The target is the ApeI dehydratase-like domain-containing protein from a Deltaproteobacteria bacterium.

Target sequence: MNDAPAWHVLGRVETSDTGEMHTEVRIPPESPWFSGHFPGEPILPGIAQLGIAYDAVCKALGCHISITGFSRVKFKKIIRPGDCLKVIVTPKEDRQGVYVFRIVAGDDLACSGTMTLGKRSGILEP

Starting binder sequence: MSLEDKVREAEEAARREGTEEDVRKARLLLRPPGEPPTPQEMREYGNFEFKDEKLLLAIFRIFFRR

The predicted pose of the binder on its target:
Amino acid sequence: MNDAPAWHVLGRVETSDTGEMHTEVRIPPESPWFSGHFPGEPILPGIAQLGIAYDAVCKALGCHISITGFSRVKFKKIIRPGDCLKVIVTPKEDRQGVYVFRIVAGDDLACSGTMTLGKRSGILEP
Amino acid sequence: MSLEDKVREAEEAARREGTEEDVRKARLLLRPPGEPPTPQEMREYGNFEFKDEKLLLAIFRIFFRR
């Protein structure tokens, strides 16, 4: 449900010289992602990081595409309110619809993985 | 559906579909709001991999309906 207070906000997508696409992420301190997690120690859940990554990939592509898979999803650093976050999206060489994503907090890799996006062909049916 | 409801539904999916390790990783991924993490979970939280890819997608779809 996306009509509540902002859960996270993506900045403009920039493309680097190597073809990597990146965007900054702002997570308001009042974000529902921090609700109840935990008194005195707010921490961004891993599931939120995947939602942010998906939103970033779709924004980088300029369209909303259904996700069909994840692979090699790793969490490497706890993300807290106030961390400067950036999502980096790299199309996987010669694999259509496959994107490597990384979330960087400050100078540190916090989350990485691969996401497969596909088109729904016609009416949600193969 | 509240965040707590989504977490409960996702944990139930992990219990039905995954291994004991997957259930443990699902708790790390979800960070259930009513249960503060143990010291071990906090240490692990910044260094884990979720290997059951089908379960991960199922959890994602419970949360985001995408």

Every structure here is modeled, and every binding outcome is a prediction drawn from those models rather than a measurement.

## P36W and L56D

What happens when the starting binder, our parent sequence for now, takes P36W in a loop and L56D in helix 4? Predicted affinity is far lower. Binder L56 normally rests against target L50, F70 and V73, while P36 only grazes target F38. The variant cannot be placed reliably, so its contacts are unknown. Burying a charge in that hydrophobic patch is a likely cause, though the tryptophan may contribute.

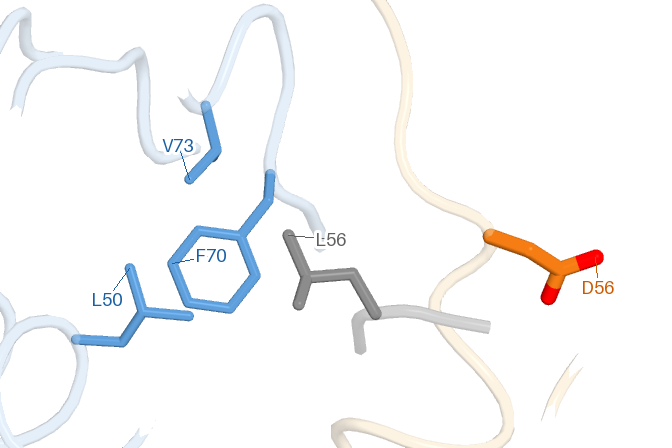
L56D laid onto the parent's pose near target L50, F70 and V73, with the old side chain gray, the new one orange and target residues blue. In every panel, a dashed line is a polar contact in that particular model; the discussion ignores those that don't recur across predictions.

## Y45F and E53F

How does the binder fare with Y45F in helix 3 and E53F in helix 4? The pair is predicted to diminish binding. Position 45 still touches target I43 and I78, and position 53 still touches target F70 and S71, so the contacts do not explain the drop.

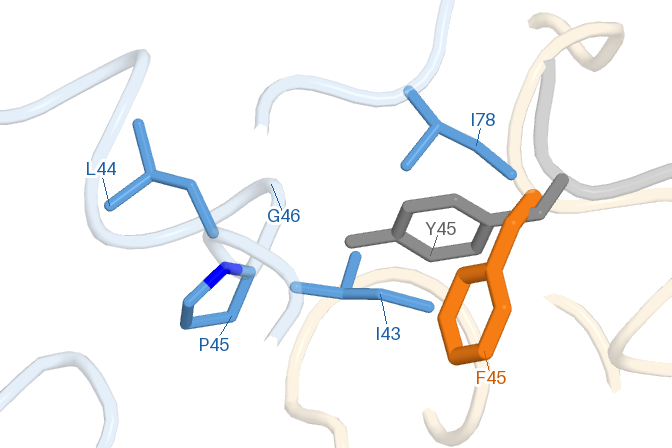
Y45F near target I43, P45 and I78.

## Y45I and R66Q

What about Y45I, together with R66Q at the binder's C-terminus? Predicted affinity is higher, and this design becomes the parent sequence. The smaller I45 keeps target I78 but loses I43. Binder Q66 stays against target Y54 and hydrogen-bonds to it, giving up arginine's salt bridge to target D55. Binder L57 also loses target F70. The salt bridge appears dispensable, but either mutation could account for the gain.

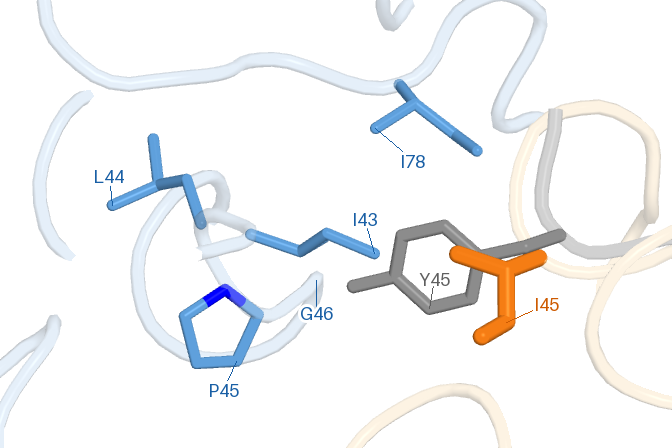
Y45I near target I43, P45 and I78.

## R31N and L56Y

Suppose a binder loop takes R31N and helix 4 takes L56Y: what follows? The combination is predicted to be very harmful. N31 keeps the backbone hydrogen bond to target H37 and the packing on H37 and F38, but trades I43 for P45. Y56 holds target F70 and V73 and loses L50. Binder F60 loses target G51, while binder L3 and I59 gain contacts. Tyrosine may fit poorly in leucine's space, though R31N could share the blame.

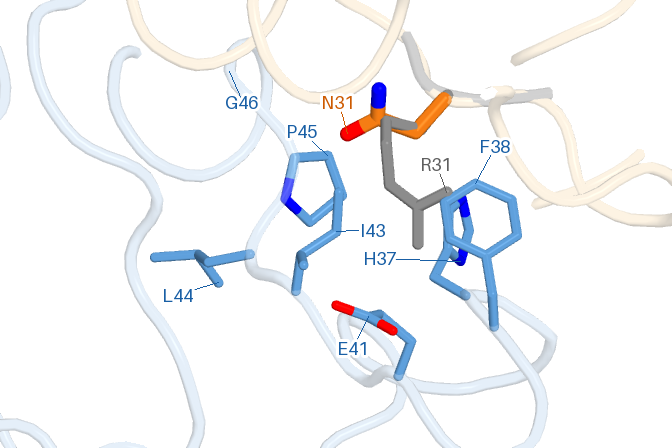
R31N near target H37, F38, I43 and P45.

## I45F and F63M

Where do I45F in helix 3 and F63M in helix 4 leave the binder? Predicted affinity is about the same, and the parent sequence stays. F45 reaches target I43 as well as I78, M63 keeps phenylalanine's contact with target I47, and binder L3 picks up target W7. Both mutations may be neutral, or their effects may cancel.

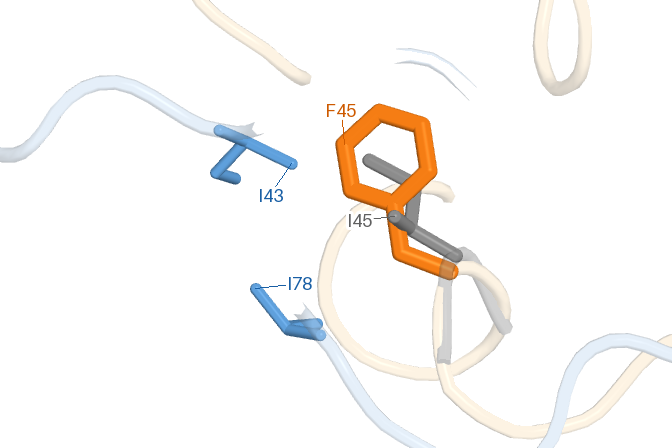
I45F beside target I43 and I78.

## E53R and F63D

What would you expect from E53R and F63D, both in the binder's helix 4? They are predicted to diminish binding sharply. In the parent, E53 lies against target F70 and S71, and F63 against target I47. The variant yields no trustworthy bound arrangement. Since methionine was accommodated at 63, a short, charged aspartate beside that isoleucine is a plausible culprit, although the two mutations are not separated here.

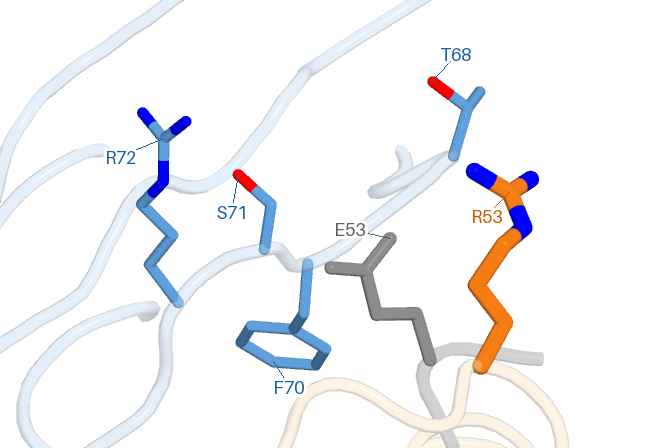
E53R laid onto the parent's pose near target F70, S71 and R72.

## F48I and F60L

How does the binder respond to F48I in its strand and F60L in helix 4? Predicted affinity is much lower. F48 ordinarily packs against target F75 and pairs with its backbone, while F60 spans target L50, G51, Y54, I67 and F70. The variant's placement is too uncertain to give new contacts. Both replacements are hydrophobic, which suggests that ring size or shape matters in at least one spot.

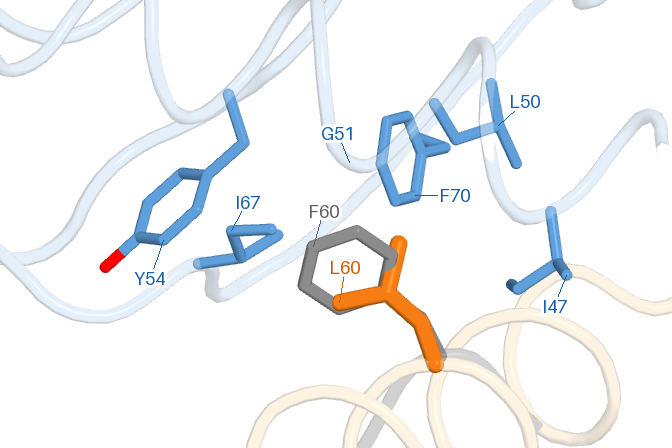
F60L among target L50, G51, Y54, I67 and F70.

## E49F and F64M

And if the binder's strand takes E49F while helix 4 takes F64M? This design is predicted to be harmful. F49 extends from target K74 to R72 and V73, whereas M64 leaves target W33, I47 and G51 for Y54. Binder L3, E53 and F60 also gain contacts. Losing the ring beside target W33 may outweigh all these additions.

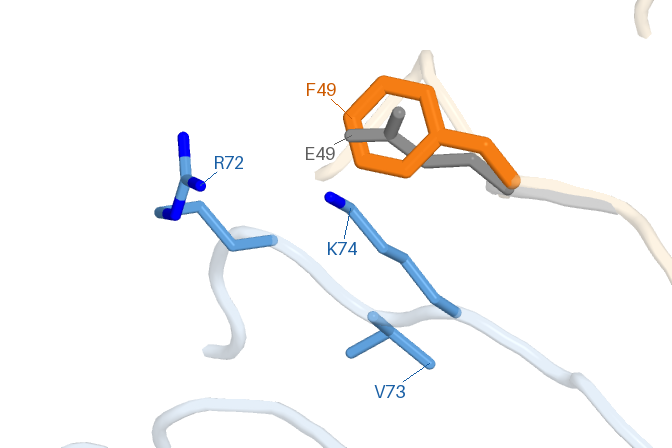
E49F alongside target R72, V73 and K74.

## E11M and F63M

What comes of pairing F63M with E11M in the binder's helix 1? Together they are predicted to boost binding, and both enter the parent sequence. M63 retains target I47, and position 11 has no persistent target contact before or after. Binder L3 now touches target W7 and W33, so helix 1 may settle more favorably, but neither mutation can be credited alone.

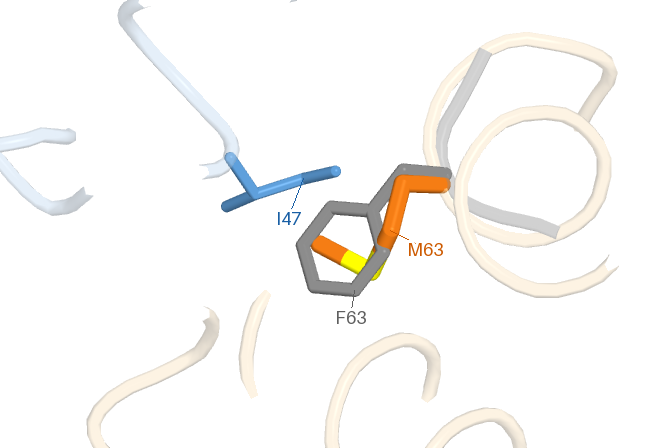
F63M beside target I47.

## M42L and E53R

How does E53R do alongside M42L in the binder's helix 3? The pair is predicted to be harmless, with no clear gain, and is not kept. Where M42 rested on target I43, L42 only brushes I43 and I78. R53 keeps target S71 but loses F70. This tolerance strengthens the suspicion that F63D drove the earlier loss.

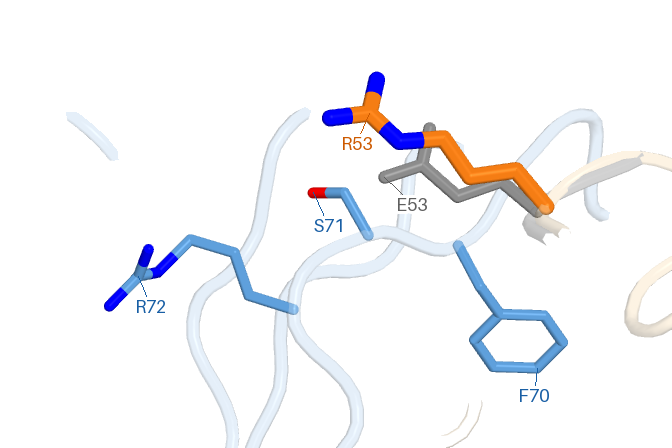
E53R near target F70, S71 and R72.

## Q40E and K51D

What does extra negative charge do, through Q40E in the binder's helix 3 and K51D in a loop? Predicted affinity hardly moves, so the parent sequence stands. Neither position steadily engages the target with either side chain, which probably explains the indifference.

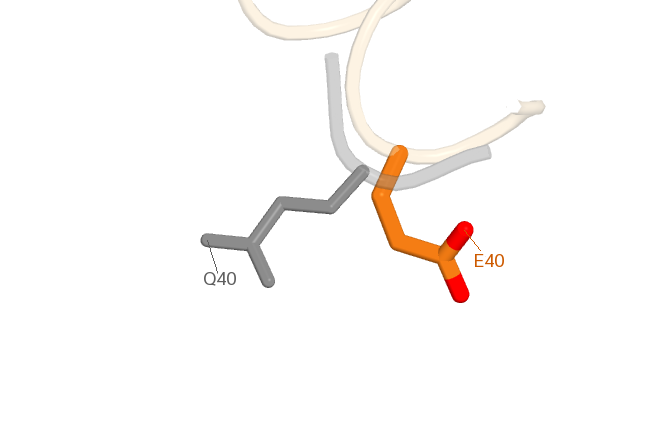
Q40E, with no target residue close enough to be drawn.

## L29T and F48Y

What if the binder gains hydroxyl groups through L29T in helix 2 and F48Y in the strand? Predicted binding is essentially unchanged, and neither is carried forward. T29 preserves the backbone hydrogen bonds to target G46 and I47 and the packing against them and F75. Y48 still pairs with and rests on target F75. Unlike the earlier isoleucine, it keeps an aromatic ring, which may be why it is accommodated.

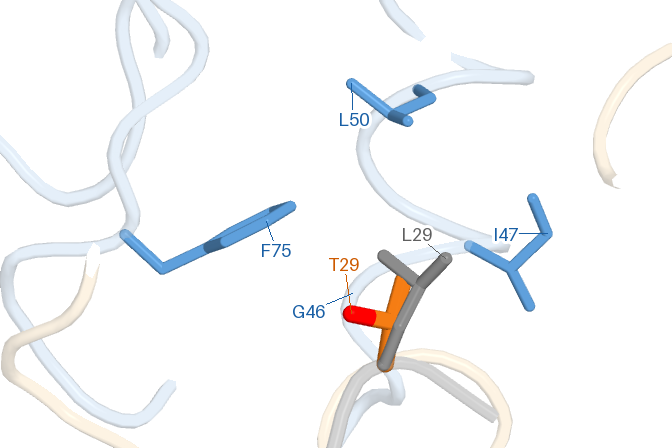
L29T near target G46, I47 and F75.

## G46A and E49D

How do G46A in a binder loop and E49D in the adjoining strand play out? They are predicted to be about neutral, leaving the parent sequence in place. A46 loses glycine's backbone hydrogen bond to target K77 but touches I78, possibly an even trade. The shorter D49 keeps both the negative charge and the contact with target K74.

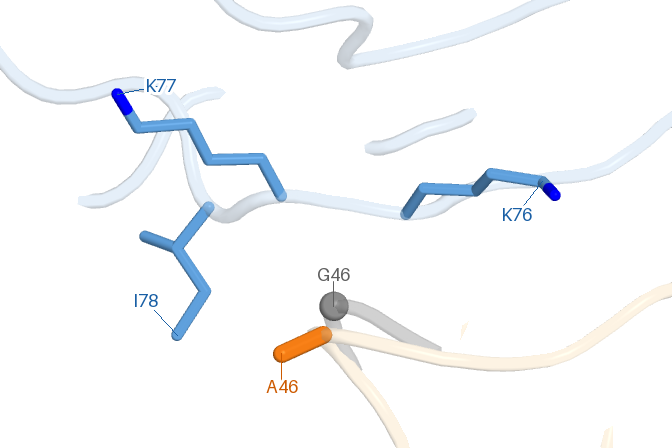
G46A near target K76, K77 and I78.

## L3W and N47I

What is the effect of L3W in helix 1 with N47I just before the binder's strand? Predicted affinity is lower. W3 meets the same target residues as leucine, W7 and W33. Binder I47 touches target K76 but loses asparagine's backbone hydrogen bond to F75. Meanwhile, binder G46 gains a backbone bond to target K76, and M42 loses target I43. The branched isoleucine may distort the entry into the strand, though a cost from tryptophan remains possible.

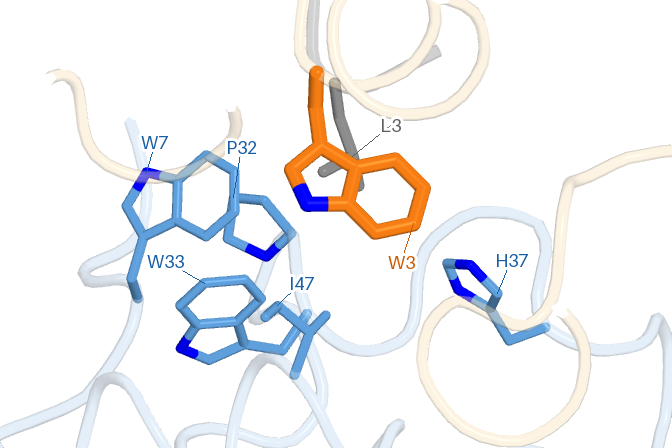
L3W near target W7, W33 and H37.

## P37V and L57F

What do you make of P37V in a binder loop with L57F in helix 4? Predicted affinity stays about level, and the parent sequence is retained. V37 still meets target F38, and F57 still covers target I67, T68 and G69. Nearby, binder E53 loses target F70, F60 loses target G51, and R61 loses its hydrogen bond to the target's I67 backbone. Those contacts may be minor, or offset by the larger ring.

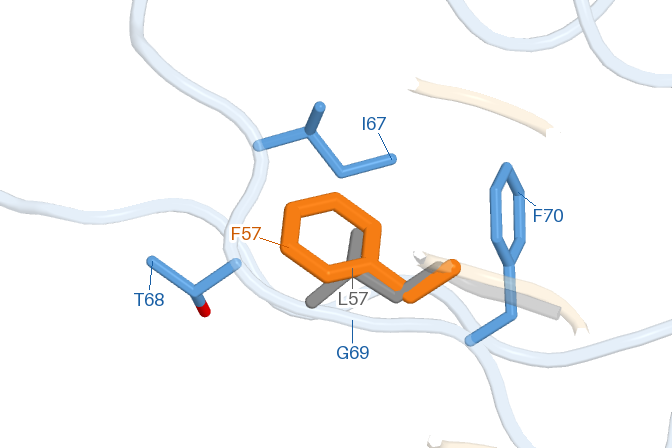
L57F alongside target I67, T68, G69 and F70.

## R31L and A58K

What happens with R31L in a binder loop and A58K in helix 4? This design is predicted to be helpful and becomes the parent sequence. Like arginine, L31 lies against target F38, I43 and P45, but a backbone hydrogen bond to target H37 replaces the bond to I43's backbone. Position 58 makes no lasting target contact either way. Leucine plausibly suits this nonpolar patch better than a charged residue, although K58 could help indirectly.

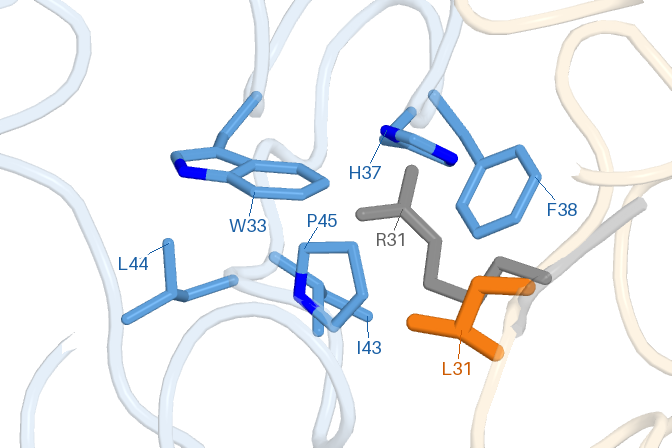
R31L near target H37, F38, I43 and P45.

## L31F and I45F

How does the binder take L31F in that loop together with I45F in helix 3? Predicted affinity falls steeply. F31 keeps leucine's contacts. F45 holds target I78 but moves from I43 to G46 and F75. Binder G46 loses its backbone bond to target K77, while N47 gains a hydrogen bond to target K76. Because I45F appeared in a neutral design earlier, F31 or crowding between the two rings may be responsible.

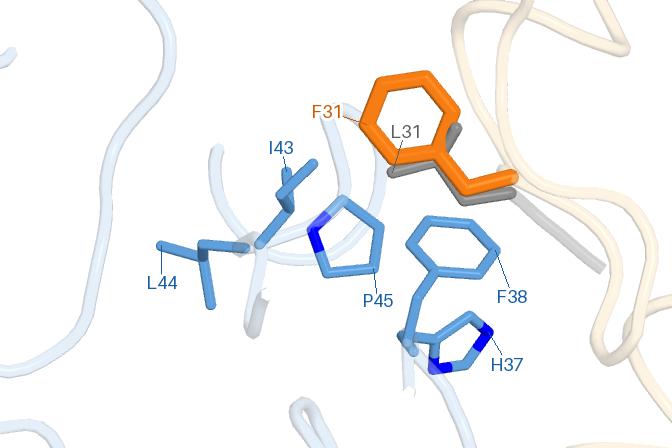
L31F near target H37, F38, I43 and P45.

## What this target wants

The best design overall carries E11M, R31L, Y45I, A58K, F63M and R66Q, and its predicted affinity is far higher than that of the starting binder.

Its sequence: MSLEDKVREAMEAARREGTEEDVRKARLLLLPPGEPPTPQEMREIGNFEFKDEKLLLKIFRIMFRQ

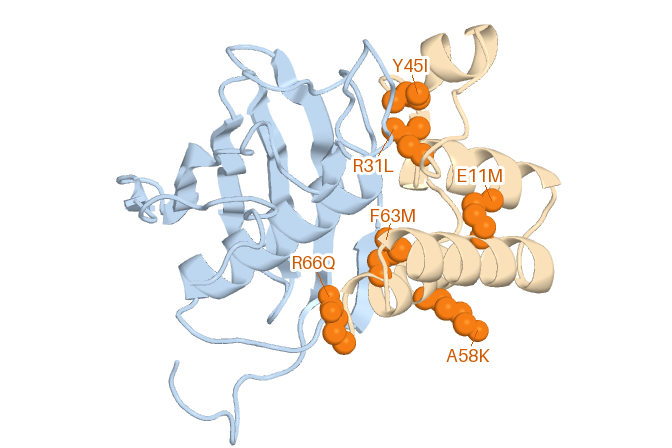
The whole final complex, with the target pale blue, the binder pale orange and side chains that differ from the start as orange spheres.

The predictions favor a hydrophobic face on the binder's helix 4. L56 and F60 cover the patch around target L50 and F70, while M63 and F64 meet target W33 and I47. Position 63 accepts methionine or phenylalanine, and 57 accepts leucine or phenylalanine.

They also favor backbone pairing from binder N47, F48 and F50 to target F75 and V73, with an aromatic ring at 48. Binder position 29, as leucine or threonine, adds backbone bonds to target G46 and I47. Around target F38, I43 and I78, the preferred combination is the medium-sized aliphatic pair of binder L31 and I45. Binder positions 40 and 51, away from the interface, tolerate acidic residues.

The models argue against aspartate at binder 56 or 63, tyrosine at 56 with asparagine at 31, removing the rings at 48, 60 or 64, disturbing the backbone pairing at 47, and placing phenylalanine at both 31 and 45. Since every design changes two residues, each single-position preference remains an inference.